Biochemist: What are we working with? The target is YukD, a ubiquitin-like protein from Bacillales, possibly shown as one domain of the full protein.
Target: MYIEVTVDLSHYDAEEFDLRLSDFHSIKKMIDIAWQARSISERQREGHWVRVVNKQTAFPGYLTLAECGITTGDRLEIL
Starting antibody, heavy and light variable domains: VH: QVQLLESGAVLARPGTSVKISCKASGFSIYNNITHWVKQRPGQGLEWIGGNLPIRRLQMYDPKFQGRVTITADTSTSTVFMELSSLRSEDTAVYYCAREVLYHLAYWGQGTLVTVSS VL: DIQMTQSPSSLSASVGDRVTITCKASQDIDNVLSWYQQKPEKAPKSLIYYASRLEDGVPSRFSGSGSGTDYTLTISSLQPEDFATYYCLQMDSRPHTFGGGTKVEIK

Structure prediction before any mutation:
């Protein structure tokens, strides 16, 4: 299912943006898509963790967005 | 102090089921992934699956799908693995382990399951 | 599934030797690789995570390196207590997969 999330890039000094993608993607893949979409030159920090801000939970990157219960309207802080 | 304490060794007959437990202390199983790992005698390590209770999520290697059920009881801080339709190749030590930062940082002492006719 | 090819399957070395063990992944695993030591009849013990990070309490003679598909565990000066079997594990994707193991024997 396609969802739309807000990607918070404040740890990389970049503007947040909305990203629409399949919830079948892993968290790691979502981070890769965000890097590509924003042409971020800074290397991703190790661990590939995402905090779901409105749920205050962090998940490992091999889980899918669906498995983490991430859906449209969620705010994702890339750590 | 983080500890994982597994249930005692089991002797089982082919075609039956076994359920082994992994009691955790020093951390919450609710928001941590607990994994299960198989080791046949004299052989290497093999990932079976894991459980994340906060998401009601179980994950399995396809090779074990359908015969393994991983569950948790957060009120007793215990994770379980049940293996059904036992075969001789299921004779192994079964470890539970806690994932931290993409690795299995803490391990139970292992449970020997012996399947013999 | 990601295949982890670990080599050598066994080796013999003397105290003080430098020992190198390799794991090769069938695809890029983005440094999501860990190393474990297992002594006979004991649970595995974590040594290295995220390819190169040393687990607390692990002696500094152990180090990890590599990237992409190729990873290495190094023991800079082998000690008698390092007699064990060593495994790598990738946790970049599921199913998570171990290398086949390397048995280190001390002369």
């Amino acid at each position: 299912m396609y969802i739309e999330v807000t990607v918070d890039l404040s740890h990389y000094d970049a503007e947040e943006f909305d990203l629409r993608l399949s919830d079948f993607h892993s968290i790691k893949k979502m981070i890769d898509i965000a890097w590509q979409a924003r042409s971020i030159s800074e290397r991703q920090r190790e661990g590939h963790w995402v905090r779901v801000v409105n749920k205050q939970t962090a998940f490992p990157g091999y889980l899918t967005l669906a498995e983490c219960g991430i859906t449209t309207g969620d705010r994702l802080e890339i750590l | 102090q983080v500890q994982l304490l597994e249930s005692g060794a089991v002797l089982a007959r082919p075609g039956t089921s076994v359920k082994i437990s992994c009691k955790a202390s020093g951390f919450s199983i609710y928001n941590n992934i607990t994994h299960w790992v198989k080791q046949r005698p004299g052989q290497g390590l093999e990932w079976i699956g894991g459980n994340l209770p906060i998401r009601r999520l179980q994950m399995y290697d396809p090779k074990f799908q359908g015969r393994v059920t991983i569950t948790a009881d957060t009120s007793t801080s215990t994770v379980f693995m049940e293996l059904s339709s036992l075969r001789s190749e299921d004779t192994a030590v079964y470890y539970c382990a806690r994932e931290v930062l993409y690795h299995l940082a803490y391990w139970g002492q292992g449970t020997l399951v012996t399947v013999s006719s | 599934d990601i295949q982890m090819t670990q080599s050598p399957s066994s080796l013999s070395a003397s105290v003080g030797d430098r020992v190198t063990i390799t794991c090769k992944a069938s695809q890029d695993i983005d440094n999501v690789l860990s190393w474990y030591q297992q002594k006979p009849e004991k649970a595995p013990k974590s040594l290295i995570y995220y390819a190169s990070r040393l687990e607390d309490g692990v002696p500094s003679r152990f180090s990890g390196s590599g990237s992409g598909t190729d990873y290495t565990l190094t023991i800079s000066s082998l000690q008698p207590e390092d007699f064990a079997t060593y495994y790598c594990l990738q946790m970049d994707s599921r199913p998570h997969t171990f290398g086949g193991g390397t048995k280190v024997e001390i002369k």

Structural biologist: Residues are numbered sequentially along each chain. Nothing about binding here has been measured; every effect we discuss, and every structure, is a computed prediction.

Biochemist: Where does the antibody sit?

Structural biologist: In the model, target Y62 lies near the centre, touched by both chains. Around it are W49 and P60 in loops, F59 on a strand, and E67 and C68 on a helix. Heavy I33 packs on P60, heavy L52 on F59, and heavy Y102 bonds to loop backbone. On the light side, D30 and D92 pair with target K28, R53 with E46, and R94 with E67.

Biochemist: Take heavy I33->D + Y102->E first. I33, in CDR-H1, packs on target P60. Y102, in CDR-H3, packs on G47, P60 and Y62, and its side chain hydrogen-bonds to the backbone of G47, H48 and G61.

Structural biologist: The I33->D + Y102->E mutant scores far below the starting antibody, which stays the working design. The model gives no reliable placement, so new contacts can't be read. An acid at 33 probably suits the greasy face of P60 poorly, but the pair doesn't show which swap does the harm.

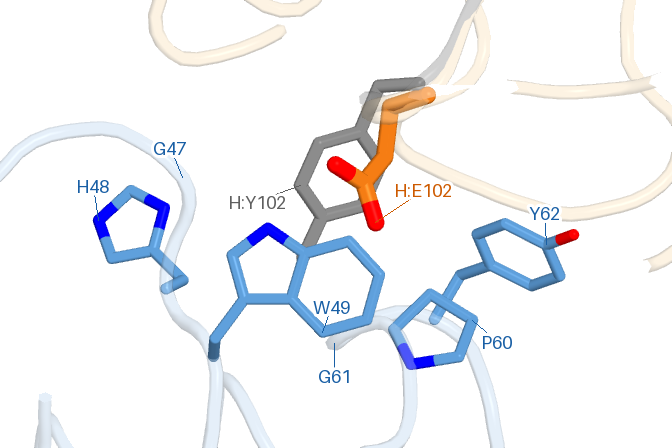
Heavy Y102->E near target G47, H48, W49, P60, G61 and Y62, laid onto the earlier pose, with the old side chain gray, the new one orange and the target blue. Each close-up shows one of several predicted models, with close polar atoms joined by dashes; the description keeps to bonds found in a majority of the models.

Biochemist: Now heavy R55->S + Y102->E. R55, in CDR-H2, packs on target F59 and C68 and bonds to the backbone of E67 and C68.

Structural biologist: By the score, R55->S + Y102->E is superior, and both swaps carry forward. S55 keeps a hydrogen bond to the backbone of E67. E102 still bonds to the backbone of H48 and G61 and packs on P60, while heavy M59 and light M91 now reach Y62. Perhaps small and polar side chains are enough where backbone is the partner, though credit belongs to the pair.

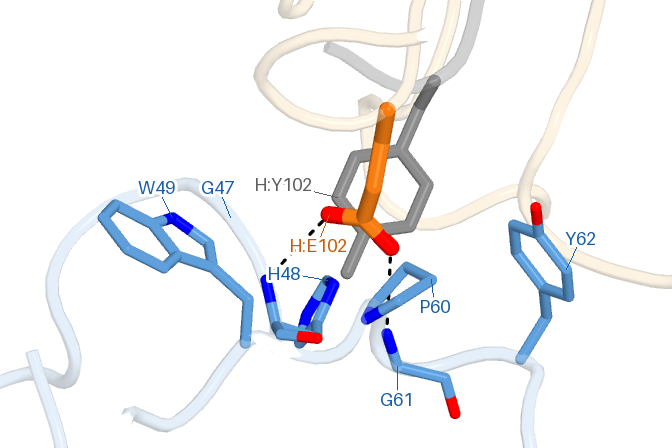
Heavy Y102->E beside target G47, H48, W49, P60, G61 and Y62.

Biochemist: What about heavy H35->R + light D92->E? H35, in CDR-H1, only grazes target Y62; light D92, in CDR-L3, forms a salt bridge with K28.

Structural biologist: H35->R + D92->E falls far below the working design, so neither swap is kept. The modelled complex isn't dependable enough to compare contacts. Glutamate keeps the negative charge but is longer, and arginine puts bulk and charge at 35; either could be the trouble.

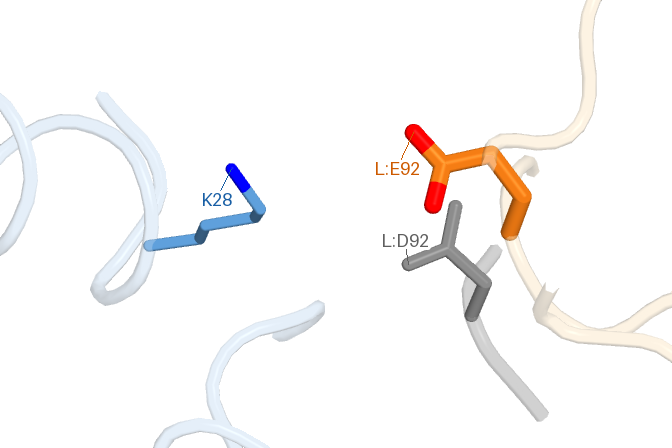
Light D92->E near target K28.

Biochemist: Next, light Y50->H + R94->S. Y50, in CDR-L2, packs on target E46 and G47. R94, in CDR-L3, packs on Y62, bonds to its backbone and pairs with E67.

Structural biologist: Y50->H + R94->S is far inferior by the score, and the working design stands. H50 still packs on E46, but S94 merely brushes Y62 and E67. The antibody also shifts: heavy L52 leaves F59 for W49, and heavy L57 loses L63. Serine's lack of charge probably matters opposite E67, though the two swaps aren't separated.

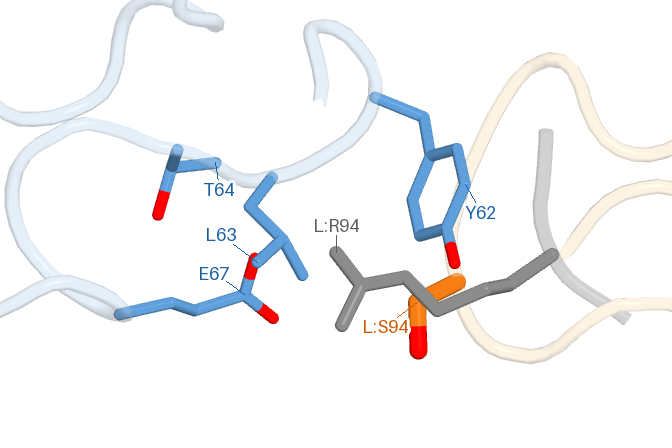
Light R94->S near target Y62, L63, T64 and E67.

Biochemist: Then heavy L52->F + I54->E, both in CDR-H2. L52 packs on target F59, and I54 lightly touches T57 and F59.

Structural biologist: L52->F + I54->E scores far below, and the working design is unchanged. F52 still packs on F59, and E54 keeps only a light touch on T57. Elsewhere, heavy I33 loses P60, M59 loses Y62 and L101 loses W49. Phenylalanine's extra size may push the loop away, but the acid at 54 could equally be at fault.

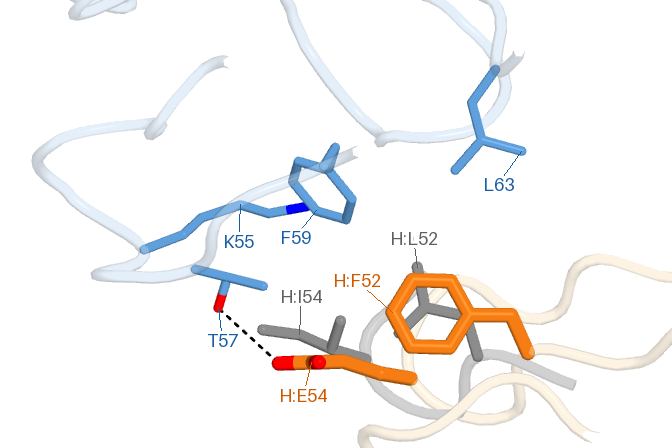
Heavy L52->F + I54->E near target K55, T57, F59 and L63.

Biochemist: Consider a smaller side chain at that position, heavy L52->V + light R94->S, with R94 still pairing with target E67.

Structural biologist: The L52->V + R94->S mutant is also far below, so L52 and R94 both stay. No trustworthy arrangement comes out of the model. Valine would fill less space against F59, and serine can't replace arginine's charge; the result doesn't divide the blame.

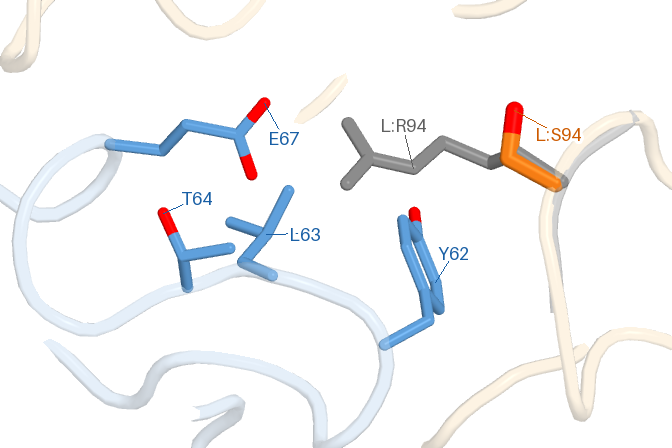
Light R94->S near target Y62, L63, T64 and E67, laid onto the earlier pose.

Biochemist: How about heavy L101->Q + light R53->G? L101, in CDR-H3, packs on target W49; R53, in CDR-L2, has a salt bridge with E46.

Structural biologist: L101->Q + R53->G scores above the working design and replaces it. Q101 still packs on W49 and adds a hydrogen bond to E46, whereas G53 has no lasting contact. Heavy N31 also gains a bond to the backbone of Q56. Glutamine's polar end may partly make up for the lost salt bridge, but the gain belongs to both swaps together.

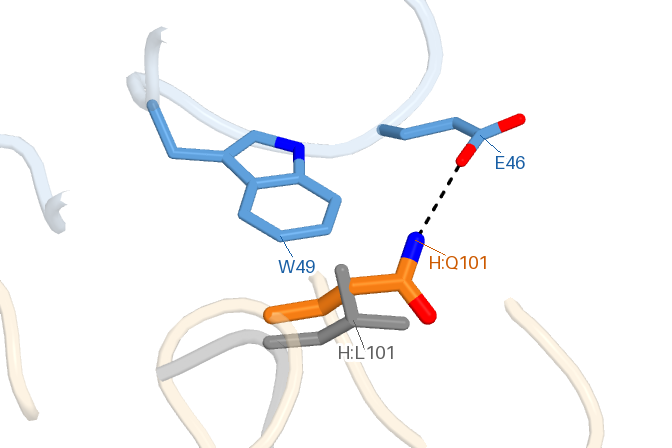
Heavy L101->Q near target E46 and W49.

Biochemist: That brings up N31 in CDR-H1, which bonds to the backbone of target Q56 and packs on T57. What does heavy N31->D do?

Structural biologist: N31->D is inferior by the score, so N31 remains. D31 holds neither contact, and heavy Q101 also loses its bond to E46. The likely reason is that a charged acid suits this spot less well than a neutral amide.

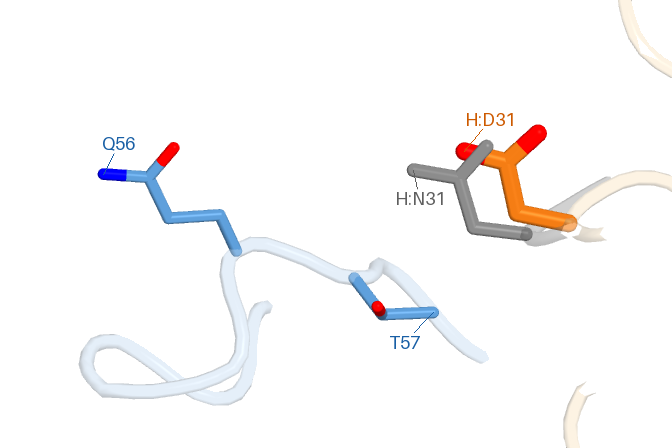
Heavy N31->D near target Q56 and T57.

Biochemist: And heavy S55->D? In the current model S55 sits lightly against target F59, E67 and C68.

Structural biologist: Far below the working design is where S55->D lands, and S55 is retained. The placement is too uncertain to read contacts from. Because this swap stands alone, the drop belongs to it; a negative charge close to E67 would be expected to repel.

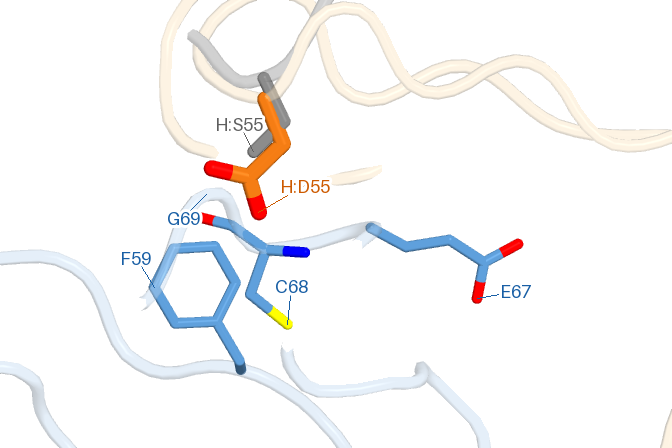
Heavy S55->D near target F59, E67, C68 and G69, laid onto the earlier pose.

Biochemist: Try grease there instead: heavy S55->I + L57->Y. L57, also in CDR-H2, packs on target L63 and E67.

Structural biologist: S55->I + L57->Y scores below the working design, and neither swap is adopted. I55 packs on F59 and C68, and Y57 keeps both of L57's contacts, so the local picture doesn't explain the drop. Heavy N31 does lose Q56 and T57, which may contribute.

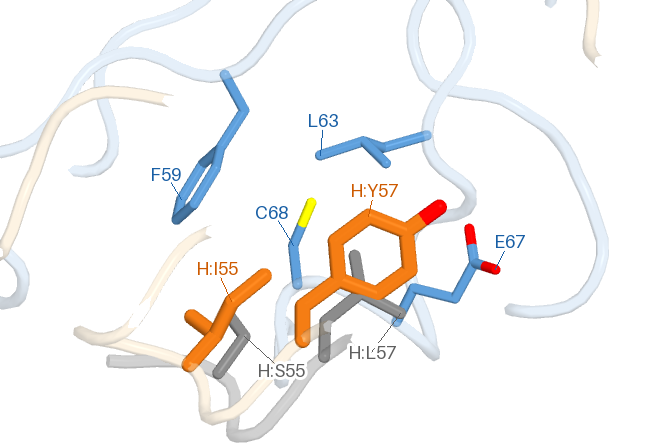
Heavy S55->I + L57->Y near target F59, L63, E67 and C68.

Biochemist: Back to H35, which only grazes target Y62. What happens with heavy H35->W alone?

Structural biologist: H35->W is far inferior by the score, so H35 is kept. W35 has no stable target contact, and the antibody settles in a different arrangement. Tryptophan's bulk probably disturbs the binding loops around it rather than a direct contact.

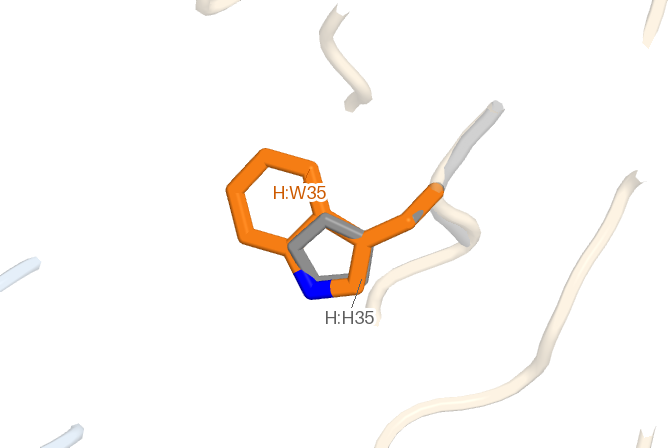
Heavy H35->W, with the old binder laid onto the new pose and no target residue close enough to draw.

Biochemist: Now heavy E102->H + light S93->L. E102 bonds to the backbone of target H48 and G61 and packs on H48 and P60; S93, in CDR-L3, skims Y62.

Structural biologist: With E102->H + S93->L the score is below the working design, which stays. H102 packs on W49, P60 and Y62 but bonds only to the backbone of G61, and L93 finds no steady partner. Heavy N31 loses Q56 and T57 too. Losing polar contacts may outweigh the added packing, though the swaps are not separated.

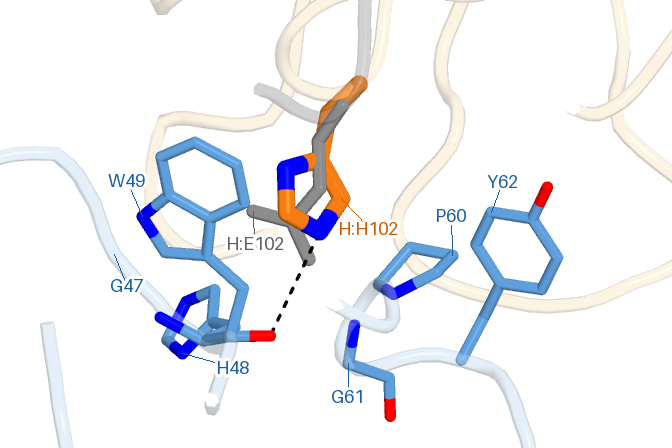
Heavy E102->H near target G47, H48, W49, P60, G61 and Y62.

Biochemist: And a purely greasy side chain at the same place, heavy E102->I?

Structural biologist: E102->I scores far below, and E102 stays. I102 packs on G47, W49, P60 and Y62, yet both of E102's backbone bonds are gone. Isoleucine cannot hydrogen-bond through its side chain, so packing alone seems a poor substitute here.

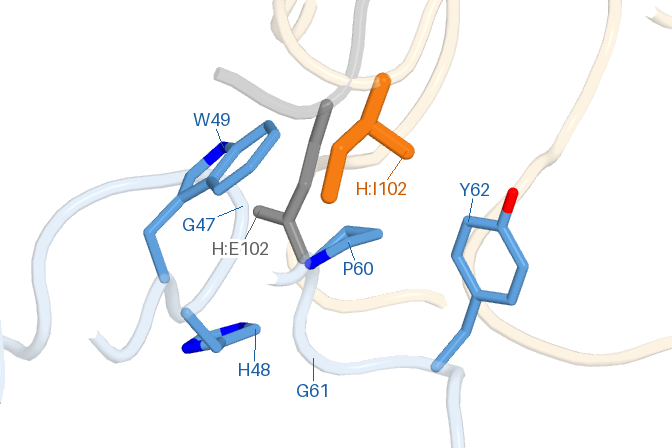
Heavy E102->I near target G47, H48, W49, P60, G61 and Y62.

Biochemist: What of light D92->R, where D92 pairs with target K28?

Structural biologist: D92->R drops far below the working design, so D92 is kept. The model can't place this mutant with confidence. Putting a positive charge opposite K28 likely turns attraction into repulsion.

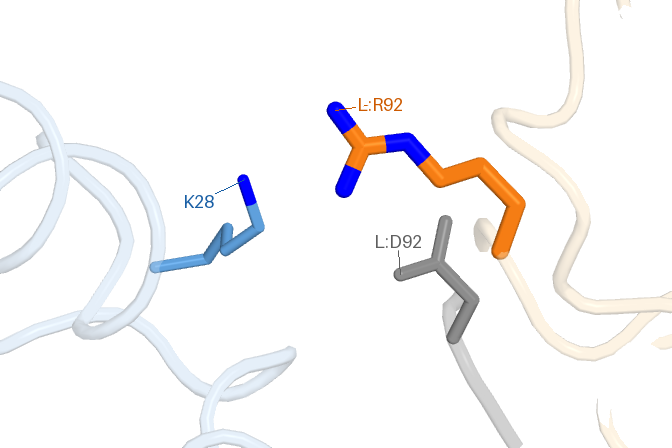
Light D92->R near target K28.

Biochemist: Consider heavy Q101->P. Q101 bonds to target E46 and packs on W49.

Structural biologist: Q101->P is superior by the score and becomes the working design. P101 gives up the bond to E46 but packs on W49, A58 and P60. A compact, greasy side chain probably suits this apolar patch.

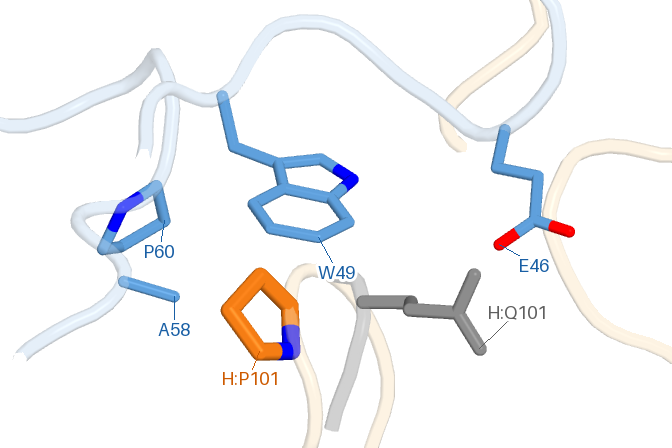
Heavy Q101->P near target E46, W49, A58 and P60.

Biochemist: So where does the design end up?

Structural biologist: This mutant is the overall best, scoring far above the start. It carries heavy R55->S, L101->P and Y102->E, plus light R53->G.
Final design: VH: QVQLLESGAVLARPGTSVKISCKASGFSIYNNITHWVKQRPGQGLEWIGGNLPISRLQMYDPKFQGRVTITADTSTSTVFMELSSLRSEDTAVYYCAREVPEHLAYWGQGTLVTVSS VL: DIQMTQSPSSLSASVGDRVTITCKASQDIDNVLSWYQQKPEKAPKSLIYYASGLEDGVPSRFSGSGSGTDYTLTISSLQPEDFATYYCLQMDSRPHTFGGGTKVEIK

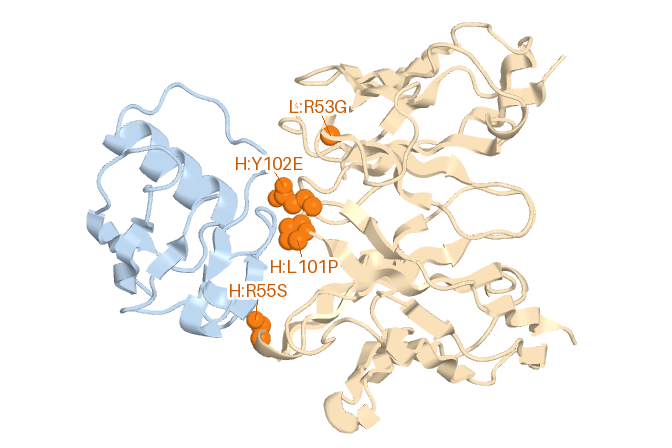
The whole final complex, target pale blue and binder pale orange, with side chains that differ from the start as orange spheres.

Biochemist: What does this target want from a binder?

Structural biologist: The predictions favor apolar side chains over the W49, F59 and P60 surface: heavy I33, L52 and P101. Proline at 101 is supported on its own; the warnings against an acid at 33, or phenylalanine or valine at 52, come from pairs. At heavy 102, they favor a side chain that bonds to the backbone of H48 and G61. Glutamate does this, and isoleucine alone fares far worse.

Biochemist: And the charged and polar positions?

Structural biologist: Keep light D92 opposite K28 and avoid a positive charge there. Keep light R94 near Y62 and E67; both pairs with serine fall far below, though neither isolates it. Heavy 55 favors small, neutral serine over aspartate, and heavy 31 favors asparagine over aspartate. Leave heavy H35 alone, since tryptophan there is costly despite the scant target contact. Light R53's salt bridge with E46 looks dispensable, at least when L101->Q accompanies its loss.